Designing a nanobody against bacterial MutS

The surface this nanobody covers on the DNA mismatch repair protein MutS consists of an exposed strand, a neighbouring helix rich in glutamate, and nearby loops. All structures and binding effects here come from computer modelling, and none is measured.

Target sequence: MSDKYEVQEYPINGMLDLHAFKPNEINSLIPEYITECINRNIVEIRIIHGKGKGVLRRGVHAILERDPRVISFEMAKDRSSWGATIVHLTPAL

Starting nanobody: QVQLQESGGGLVQPGGSLRLSCAASGSTGSISGMGWYRQAPGKQREQVATITTGGGPDYADSVKGRFTISRDNAKNTVYLQMNSLKPEDTAVYYCNALTLVNSDMLSLSWGQGTQVTVSS

In silico complex, binder last:
């Protein structure tokens, strides 16, 4: 019987690639990724959510709007991007 | 290498209550967050409630005021108290955990699920 454990790994390097991720699975990942980035003085991050129907994008934006550590965020304007949001974070105290 | 085991599911009448437990084992000292998700037949898995090292719980709008997530760090266990259950809460409930690996990577692990059925 194959093992049912699914392990997904996300390097803490300022780029969080979620484009293959289901929209309903991001609510704990994004805040914890932000925590780990801030702890490493990474205060500008890129979240890749894709261009599709925008469901993942809207989910990402909703989480960012609620997080007090987020100073601002905007859509990446580079045409070569995979539908990404640039996030500016408050530095660690 | 965190292993997760859900328990506490079952059959309950509308208006009833259940308490789900998710016990973590293995390298549990590196857990930074845990959460509950659910999947009803024919639907996508959805977030129910999450709790992180920073403490603050987050809930799906559909369960606010009825469900409460809590954490017992001594037992490496997260709980979901479900009150005022409705038939639309029927689903398999999955626990997940976020783990910090080698101080440079977040890893996401899932449990096997526990069935919750709300029917009269």
């Amino acid at each position: 019987m194959s093992d049912k454990y699914e392990v997904q790994e996300y390097p803490i390097n300022g780029m969080l690639d979620l484009h293959a991720f289901k929209p309903n699975e991001i609510n704990s990942l994004i805040p914890e990724y932000i925590t780990e980035c801030i702890n490493r003085n990474i205060v500008e991050i890129r979240i890749i959510h894709g261009k599709g129907k925008g469901v993942l994008r809207r989910g990402v934006h909703a989480i960012l709007e609620r997080d007090p550590r987020v100073i601002s965020f905007e859509m990446a304007k580079d045409r070569s991007s995979w539908g990404a949001t640039i996030v500016h974070l408050t530095p660690a105290l | 290498q965190v292993q997760l085991q859900e328990s506490g599911g079952g059959l309950v009448q509308p208006g009833g209550s259940l308490r789900l437990s998710c016990a973590a084992s293995g390298s549990t000292g590196s857990i930074s967050g845990m959460g509950w998700y659910r999947q009803a037949p024919g639907k996508q898995r959805e977030q129910v409630a999450t709790i992180t090292t920073g403490g603050g719980p987050d809930y799906a709008d559909s369960v606010k005021g009825r469900f409460t997530i809590s954490r017992d760090n001594a037992k490496n266990t997260v709980y979901l108290q479900m009150n005022s259950l409705k038939p639309e809460d029927t689903a398999v409930y999955y626990c997940n955990a976020l783990t910090l690996v080698n101080s440079d990577m977040l890893s996401l692990s899932w449990g096997q699920g526990t069935q919750v059925t709300v029917s009269s």

Numbering is sequential along each chain, with no antibody scheme. Initially, the binder's CDR3 pairs backbone to backbone with the target's Gln8, Tyr10 and Ile12, while CDR2 and the framework meet the helix and the loop before it. Every substitution is in the binder, and each round is compared with the template, the best design so far.

Round 1 changes leucine 98 to glycine and serine 109 to threonine, and predicted binding goes down sharply. The model cannot place the variant reliably. Leu98 in CDR3 rests against the target's Ser28, Leu29 and Glu32, whereas Ser109 only grazes Glu6 and Val7, so the missing leucine side chain is the likelier cause.

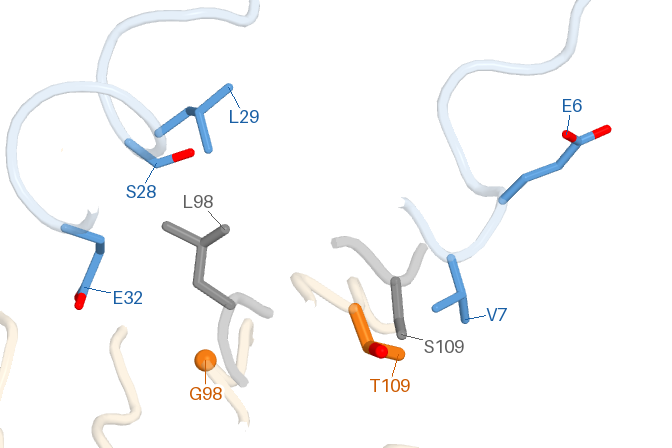
Leucine 98 to glycine and serine 109 to threonine near target Val7, Leu29 and Glu32, with old side chains gray, new ones orange and target residues blue. Dashes in these pictures mark polar contacts in a single prediction; a bond that most other predictions lack is treated as absent in the text.

For round 2, our calculations indicate that threonine 50 to proline with serine 109 to aspartate is neutral toward complex formation. Position 50 in CDR2 gives up its contact with the target's Ser28, but the binder's Gln47 shifts its hydrogen bond there from Asn27. Asp109 stays peripheral, and the template stands.

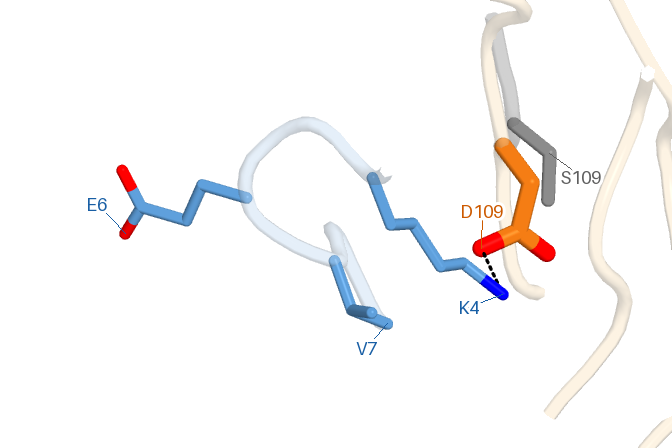
Serine 109 to aspartate near target Lys4, Glu6 and Val7.

Round 3, serine 32 to lysine with glycine 33 to threonine, probably gives a better binder, by prediction. These CDR1 positions previously made little contact. Lys32 now lies along the target's Glu32 and forms a salt bridge with Glu36, while Thr33 reaches Ser28. A long, positive side chain plausibly suits this acidic helix. Both substitutions enter the template.

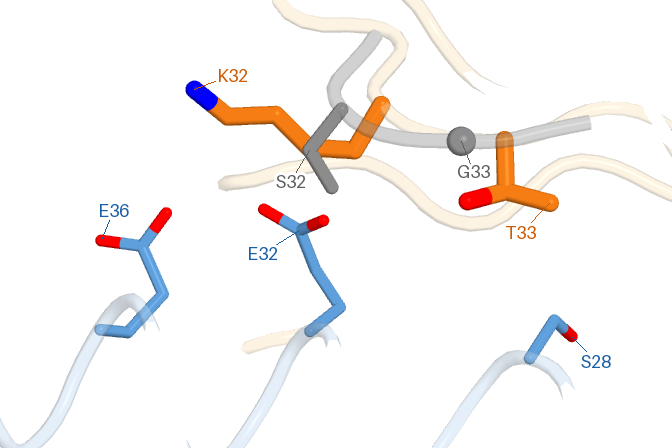
Serine 32 to lysine and glycine 33 to threonine by target Ser28, Glu32 and Glu36.

In round 4 it is aspartate 58 to glutamine and leucine 106 to tyrosine that are tested, and modelled binding worsens greatly, with no dependable complex. Asp58 has no lasting target contact, but Leu106 nestles among the target's Ile12, Glu32, Tyr33 and Glu36, where an aromatic ring may not fit.

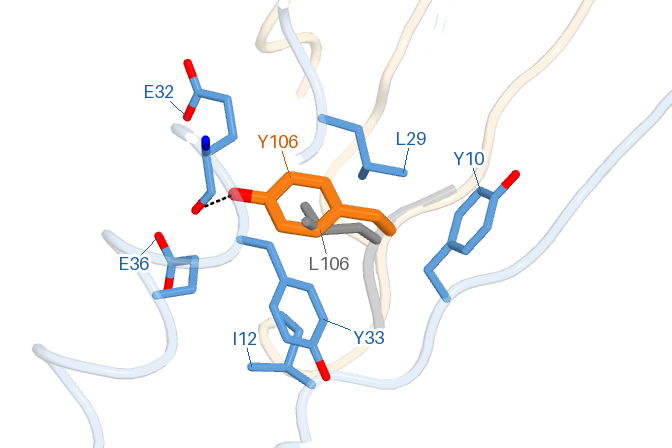
Leucine 106 to tyrosine among target Ile12, Tyr33 and Glu36.

The round 5 variant, lysine 32 to histidine with leucine 106 to valine, is predicted to bind far more weakly than the template. Again no trustworthy arrangement emerges. Mostly uncharged histidine would struggle to keep the salt bridge to the target's Glu36, and valine has less reach than leucine. Either could be responsible.

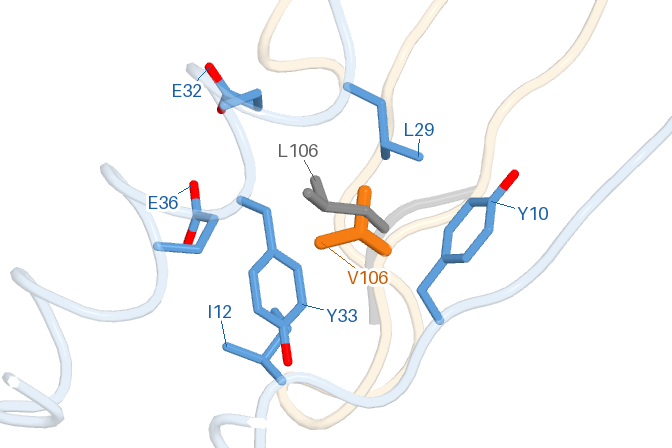
Leucine 106 to valine among target Ile12, Tyr33 and Glu36.

If leucine 106 to isoleucine and leucine 108 to isoleucine are applied in round 6, binding is expected to go down. Ile106 keeps its backbone bond to the target's Tyr10 but trades Glu32 and Glu36 for Leu29. Ile108 meets Phe21 and Glu25 and loses the backbone bond to Gln8. Side-chain shape seems to matter here even at constant size.

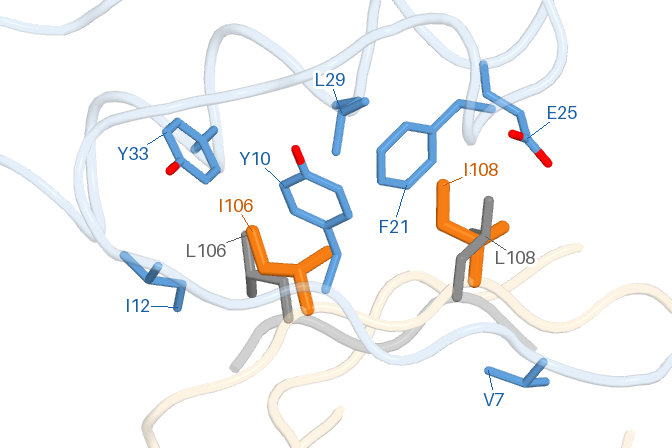
Leucine 106 to isoleucine and leucine 108 to isoleucine near target Tyr10, Phe21 and Tyr33.

Calculations for round 7 put lysine 32 to arginine with threonine 33 to valine level with the template, which stays. Arg32 forms salt bridges with both Glu32 and Glu36 of the target, while Val33 only brushes Ser28. Either long, positive residue appears acceptable at position 32.

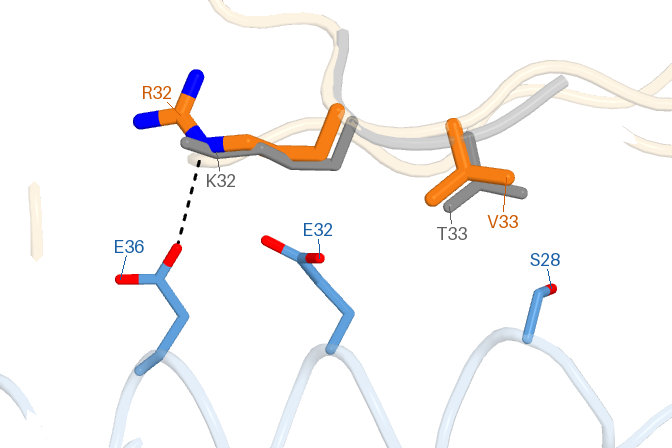
Lysine 32 to arginine and threonine 33 to valine by target Ser28, Glu32 and Glu36.

Round 8, leucine 100 to isoleucine with leucine 108 to isoleucine, is probably neutral in the model and is not kept. Ile100 touches the target's Glu36 as leucine did. Ile108 retains the backbone bond to Gln8 and moves its side chain onto Tyr10 and Leu29, so isoleucine here need not break the strand pairing.

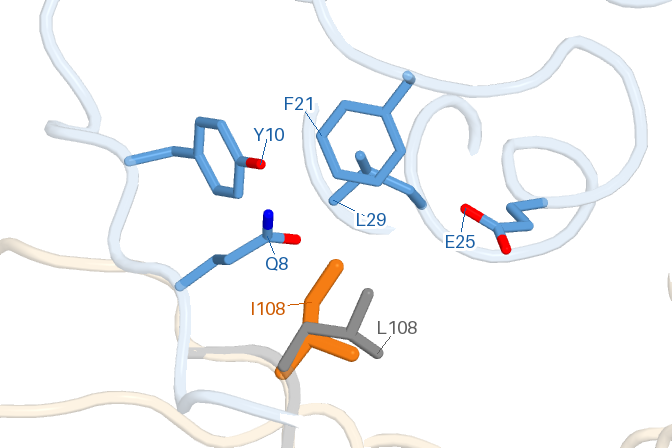
Leucine 108 to isoleucine near target Gln8, Tyr10 and Leu29.

Round 9 concerns methionine 105 to isoleucine and leucine 108 to methionine, and predicted binding holds. Ile105 preserves the contact with the target's Glu9, and flexible Met108 reaches Phe21 and Leu29 while still bonding to Gln8. Both sites seem to accept other hydrophobic residues. The template is unchanged.

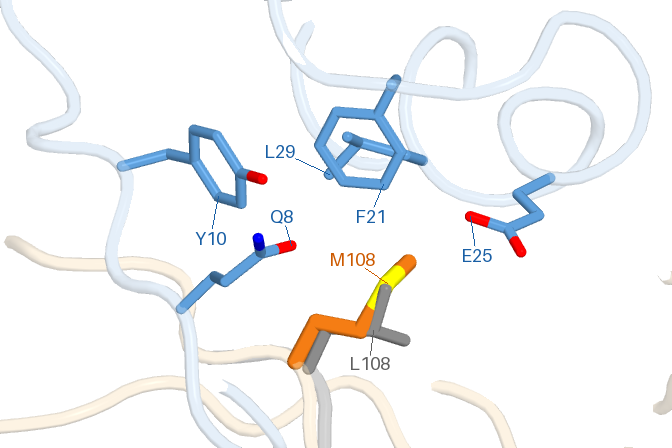
Leucine 108 to methionine near target Gln8, Phe21 and Leu29.

Set against the template, round 10's leucine 98 to serine with leucine 108 to phenylalanine is a much weaker predicted binder, with no credible placement. Small, polar serine is unlikely to cover the target's Leu29 and Glu32 as Leu98 does. That echoes round 1, although the bulk of Phe108 may also contribute.

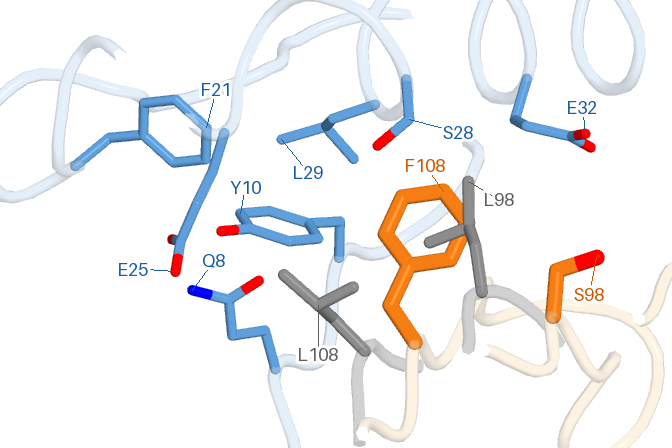
Leucine 98 to serine and leucine 108 to phenylalanine near target Phe21, Leu29 and Glu32.

With serine 30 to isoleucine and methionine 105 to threonine in round 11, computed binding goes up. Position 30 stays clear of the target. Thr105 touches the target's Pro11 as well as Glu9, and the binder's Lys32 gains a salt bridge to Glu32. Threonine's liking for strands may help, though the two effects cannot be separated. Both are carried forward.

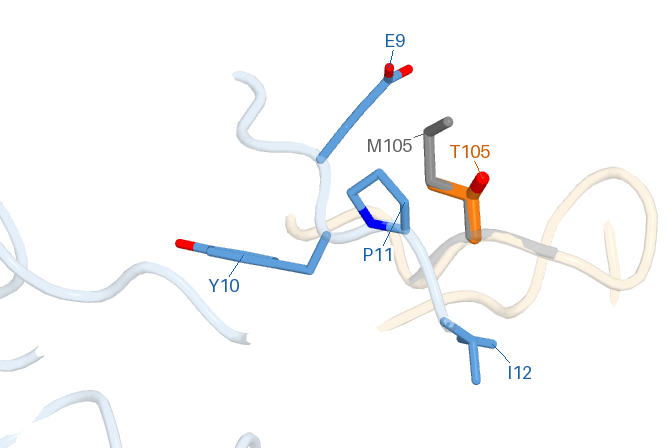
Methionine 105 to threonine beside target Glu9 and Pro11.

In round 12, our calculations find glycine 56 to isoleucine with leucine 98 to isoleucine neutral. Ile56 in CDR2 makes no steady contact. Ile98 keeps the target's Leu29 and Glu32 and adds Ser28, suggesting that a similarly sized aliphatic residue will serve. Neither is adopted.

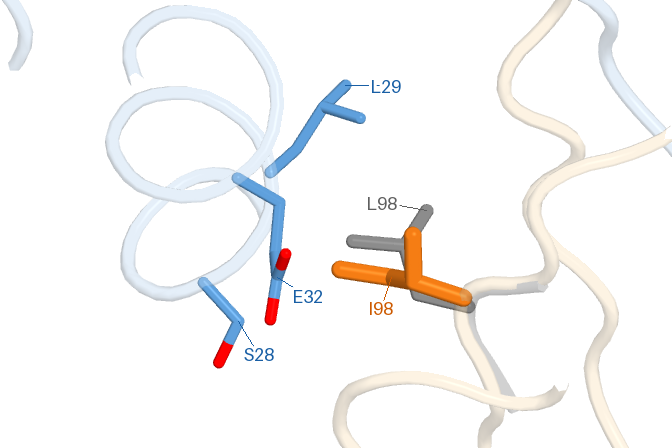
Leucine 98 to isoleucine against target Ser28, Leu29 and Glu32.

Round 13, threonine 50 to tyrosine with leucine 108 to glycine, likely leaves predicted binding where it is. Tyr50 goes well beyond threonine's light touch, leaning on the target's Asn27 and Ser28 and hydrogen bonding to the Asn27 backbone. Gly108 loses Phe21 but keeps the backbone bond to Gln8. Gain and loss may cancel, and the template remains.

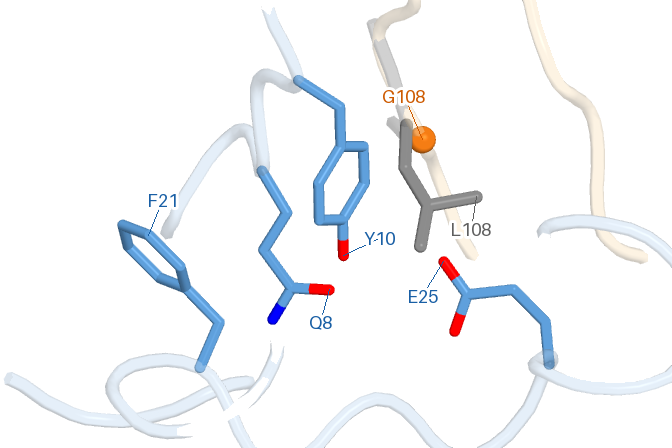
Leucine 108 to glycine near target Gln8 and Phe21.

Round 14 takes up leucine 98 to phenylalanine and leucine 100 to alanine, and modelled binding worsens. Phe98 still covers the target's Leu29 and Glu32, but short Ala100 scarcely reaches Glu36, and the binder's Lys32 loses its salt bridge to Glu32. Thinner coverage of the helix is a plausible cause.

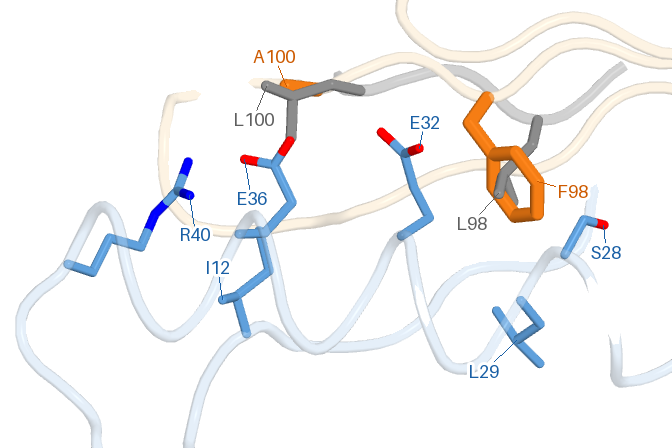
Leucine 98 to phenylalanine and leucine 100 to alanine by target Leu29, Glu32 and Glu36.

The round 15 variant, leucine 98 to phenylalanine with leucine 106 to proline, is also a weaker predicted binder. Proline has no amide hydrogen, and the backbone bond to the target's Tyr10 disappears, along with this position's contacts to Glu32 and Glu36. The binder shifts, and Phe98 leaves Leu29 for Glu36.

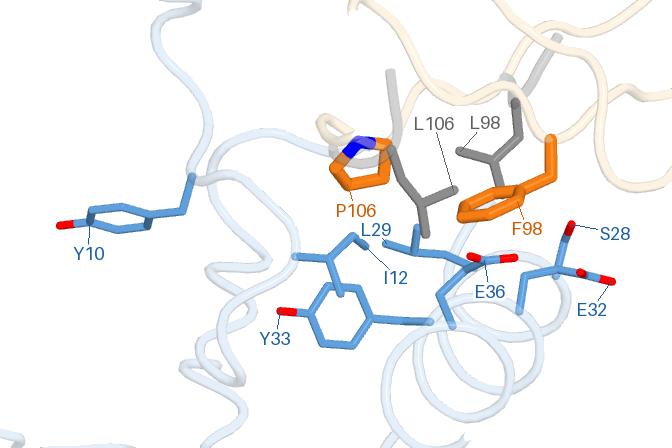
Leucine 106 to proline and leucine 98 to phenylalanine near target Tyr10, Leu29 and Glu36.

If round 16's aspartate 104 to leucine and leucine 106 to glutamate are applied, expected binding drops steeply and the model finds no convincing complex. Asp104 bonds to the target's Ile12 through its backbone, which leucine could also do. Glu106 looks more suspect, bringing negative charge into a partly hydrophobic site beside the target's Glu32 and Glu36.

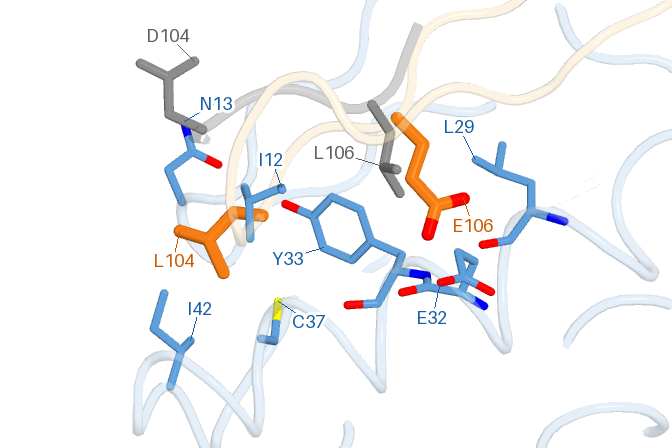
Leucine 106 to glutamate and aspartate 104 to leucine, laid onto the earlier design's pose near target Ile12, Glu32 and Tyr33.

For round 17, calculations indicate that glycine 56 to isoleucine with leucine 108 to isoleucine favors complex formation. Ile108 keeps the bond to the target's Gln8 and exchanges Phe21 for Tyr10, Glu25 and Leu29, while Ile56 stays off the target. Broader contact may help, but each substitution has appeared in a neutral pair, so the contacts do not fully explain the gain. Both join the template.

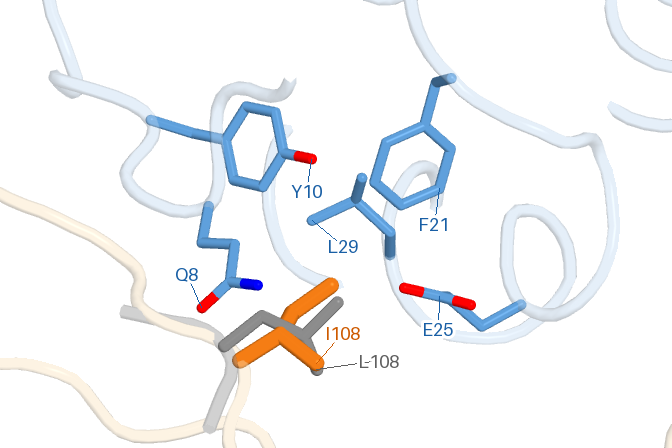
Leucine 108 to isoleucine among target Tyr10, Glu25 and Leu29.

Round 18, threonine 33 to histidine with serine 107 to glutamine, probably makes a worse binder according to the model. Both replace glancing contacts: His33 hydrogen bonds to the target's Glu32, and Gln107 meets Val7 and bonds to Glu9. These added contacts do not account for the decline.

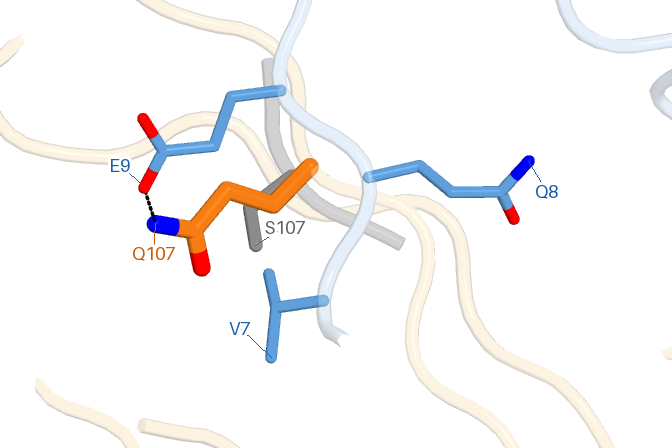
Serine 107 to glutamine beside target Val7, Gln8 and Glu9.

In round 19 it is threonine 105 to asparagine and leucine 106 to tryptophan, and predicted binding worsens greatly, leaving no reliable structure. Tryptophan is probably too large for the site by the target's Ile12 and Tyr33, and asparagine may fit less well over Glu9 and Pro11.

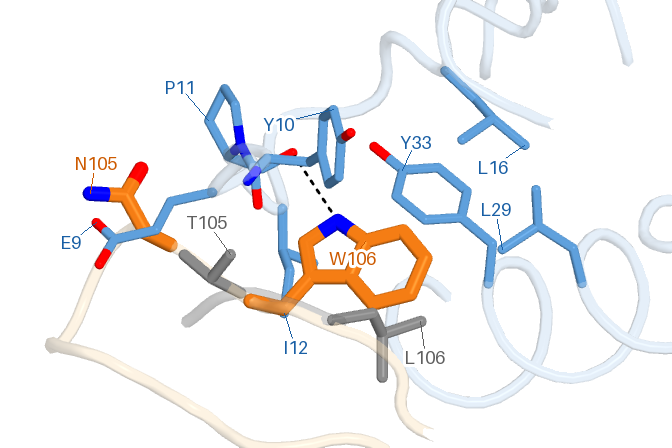
Leucine 106 to tryptophan and threonine 105 to asparagine near target Pro11, Ile12 and Tyr33.

The best design overall comes from round 17. It carries Ile30, Lys32, Thr33, Ile56, Thr105 and Ile108, and is predicted to bind far better than the start, with a confidently modelled interface.

Final nanobody: QVQLQESGGGLVQPGGSLRLSCAASGSTGIIKTMGWYRQAPGKQREQVATITTGGIPDYADSVKGRFTISRDNAKNTVYLQMNSLKPEDTAVYYCNALTLVNSDTLSISWGQGTQVTVSS

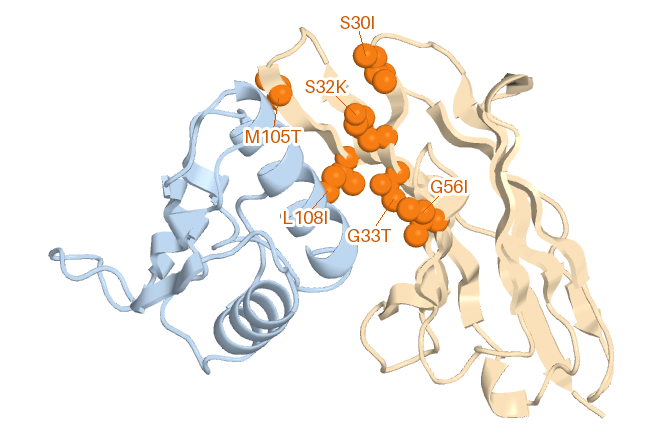
The final complex, with the target pale blue, the binder pale orange and side chains that differ from the start as orange spheres.

For this target, the predictions favor a CDR3 whose backbone at 104, 106 and 108 pairs with the target's Ile12, Tyr10 and Gln8. They favor leucine at 106, since every variant replacing it fares worse, albeit always with a second substitution. Binder position 98 suits leucine or isoleucine over the target's Leu29 and Glu32, and position 100 suits the same residues against Glu36. Position 32 suits lysine or arginine facing those glutamates. Positions 105 and 108 are more forgiving, with threonine and isoleucine in the best design, and the framework's Tyr37, Arg45, Gln47 and Trp110 complete the interface around the target's Asn24, Glu25 and Asn27.

The predictions argue against tiny or aromatic residues at 98, and against aromatic, acidic, beta-branched or proline residues at 106. Extra hydrogen bonds at the interface's edge are not enough by themselves to improve predicted binding.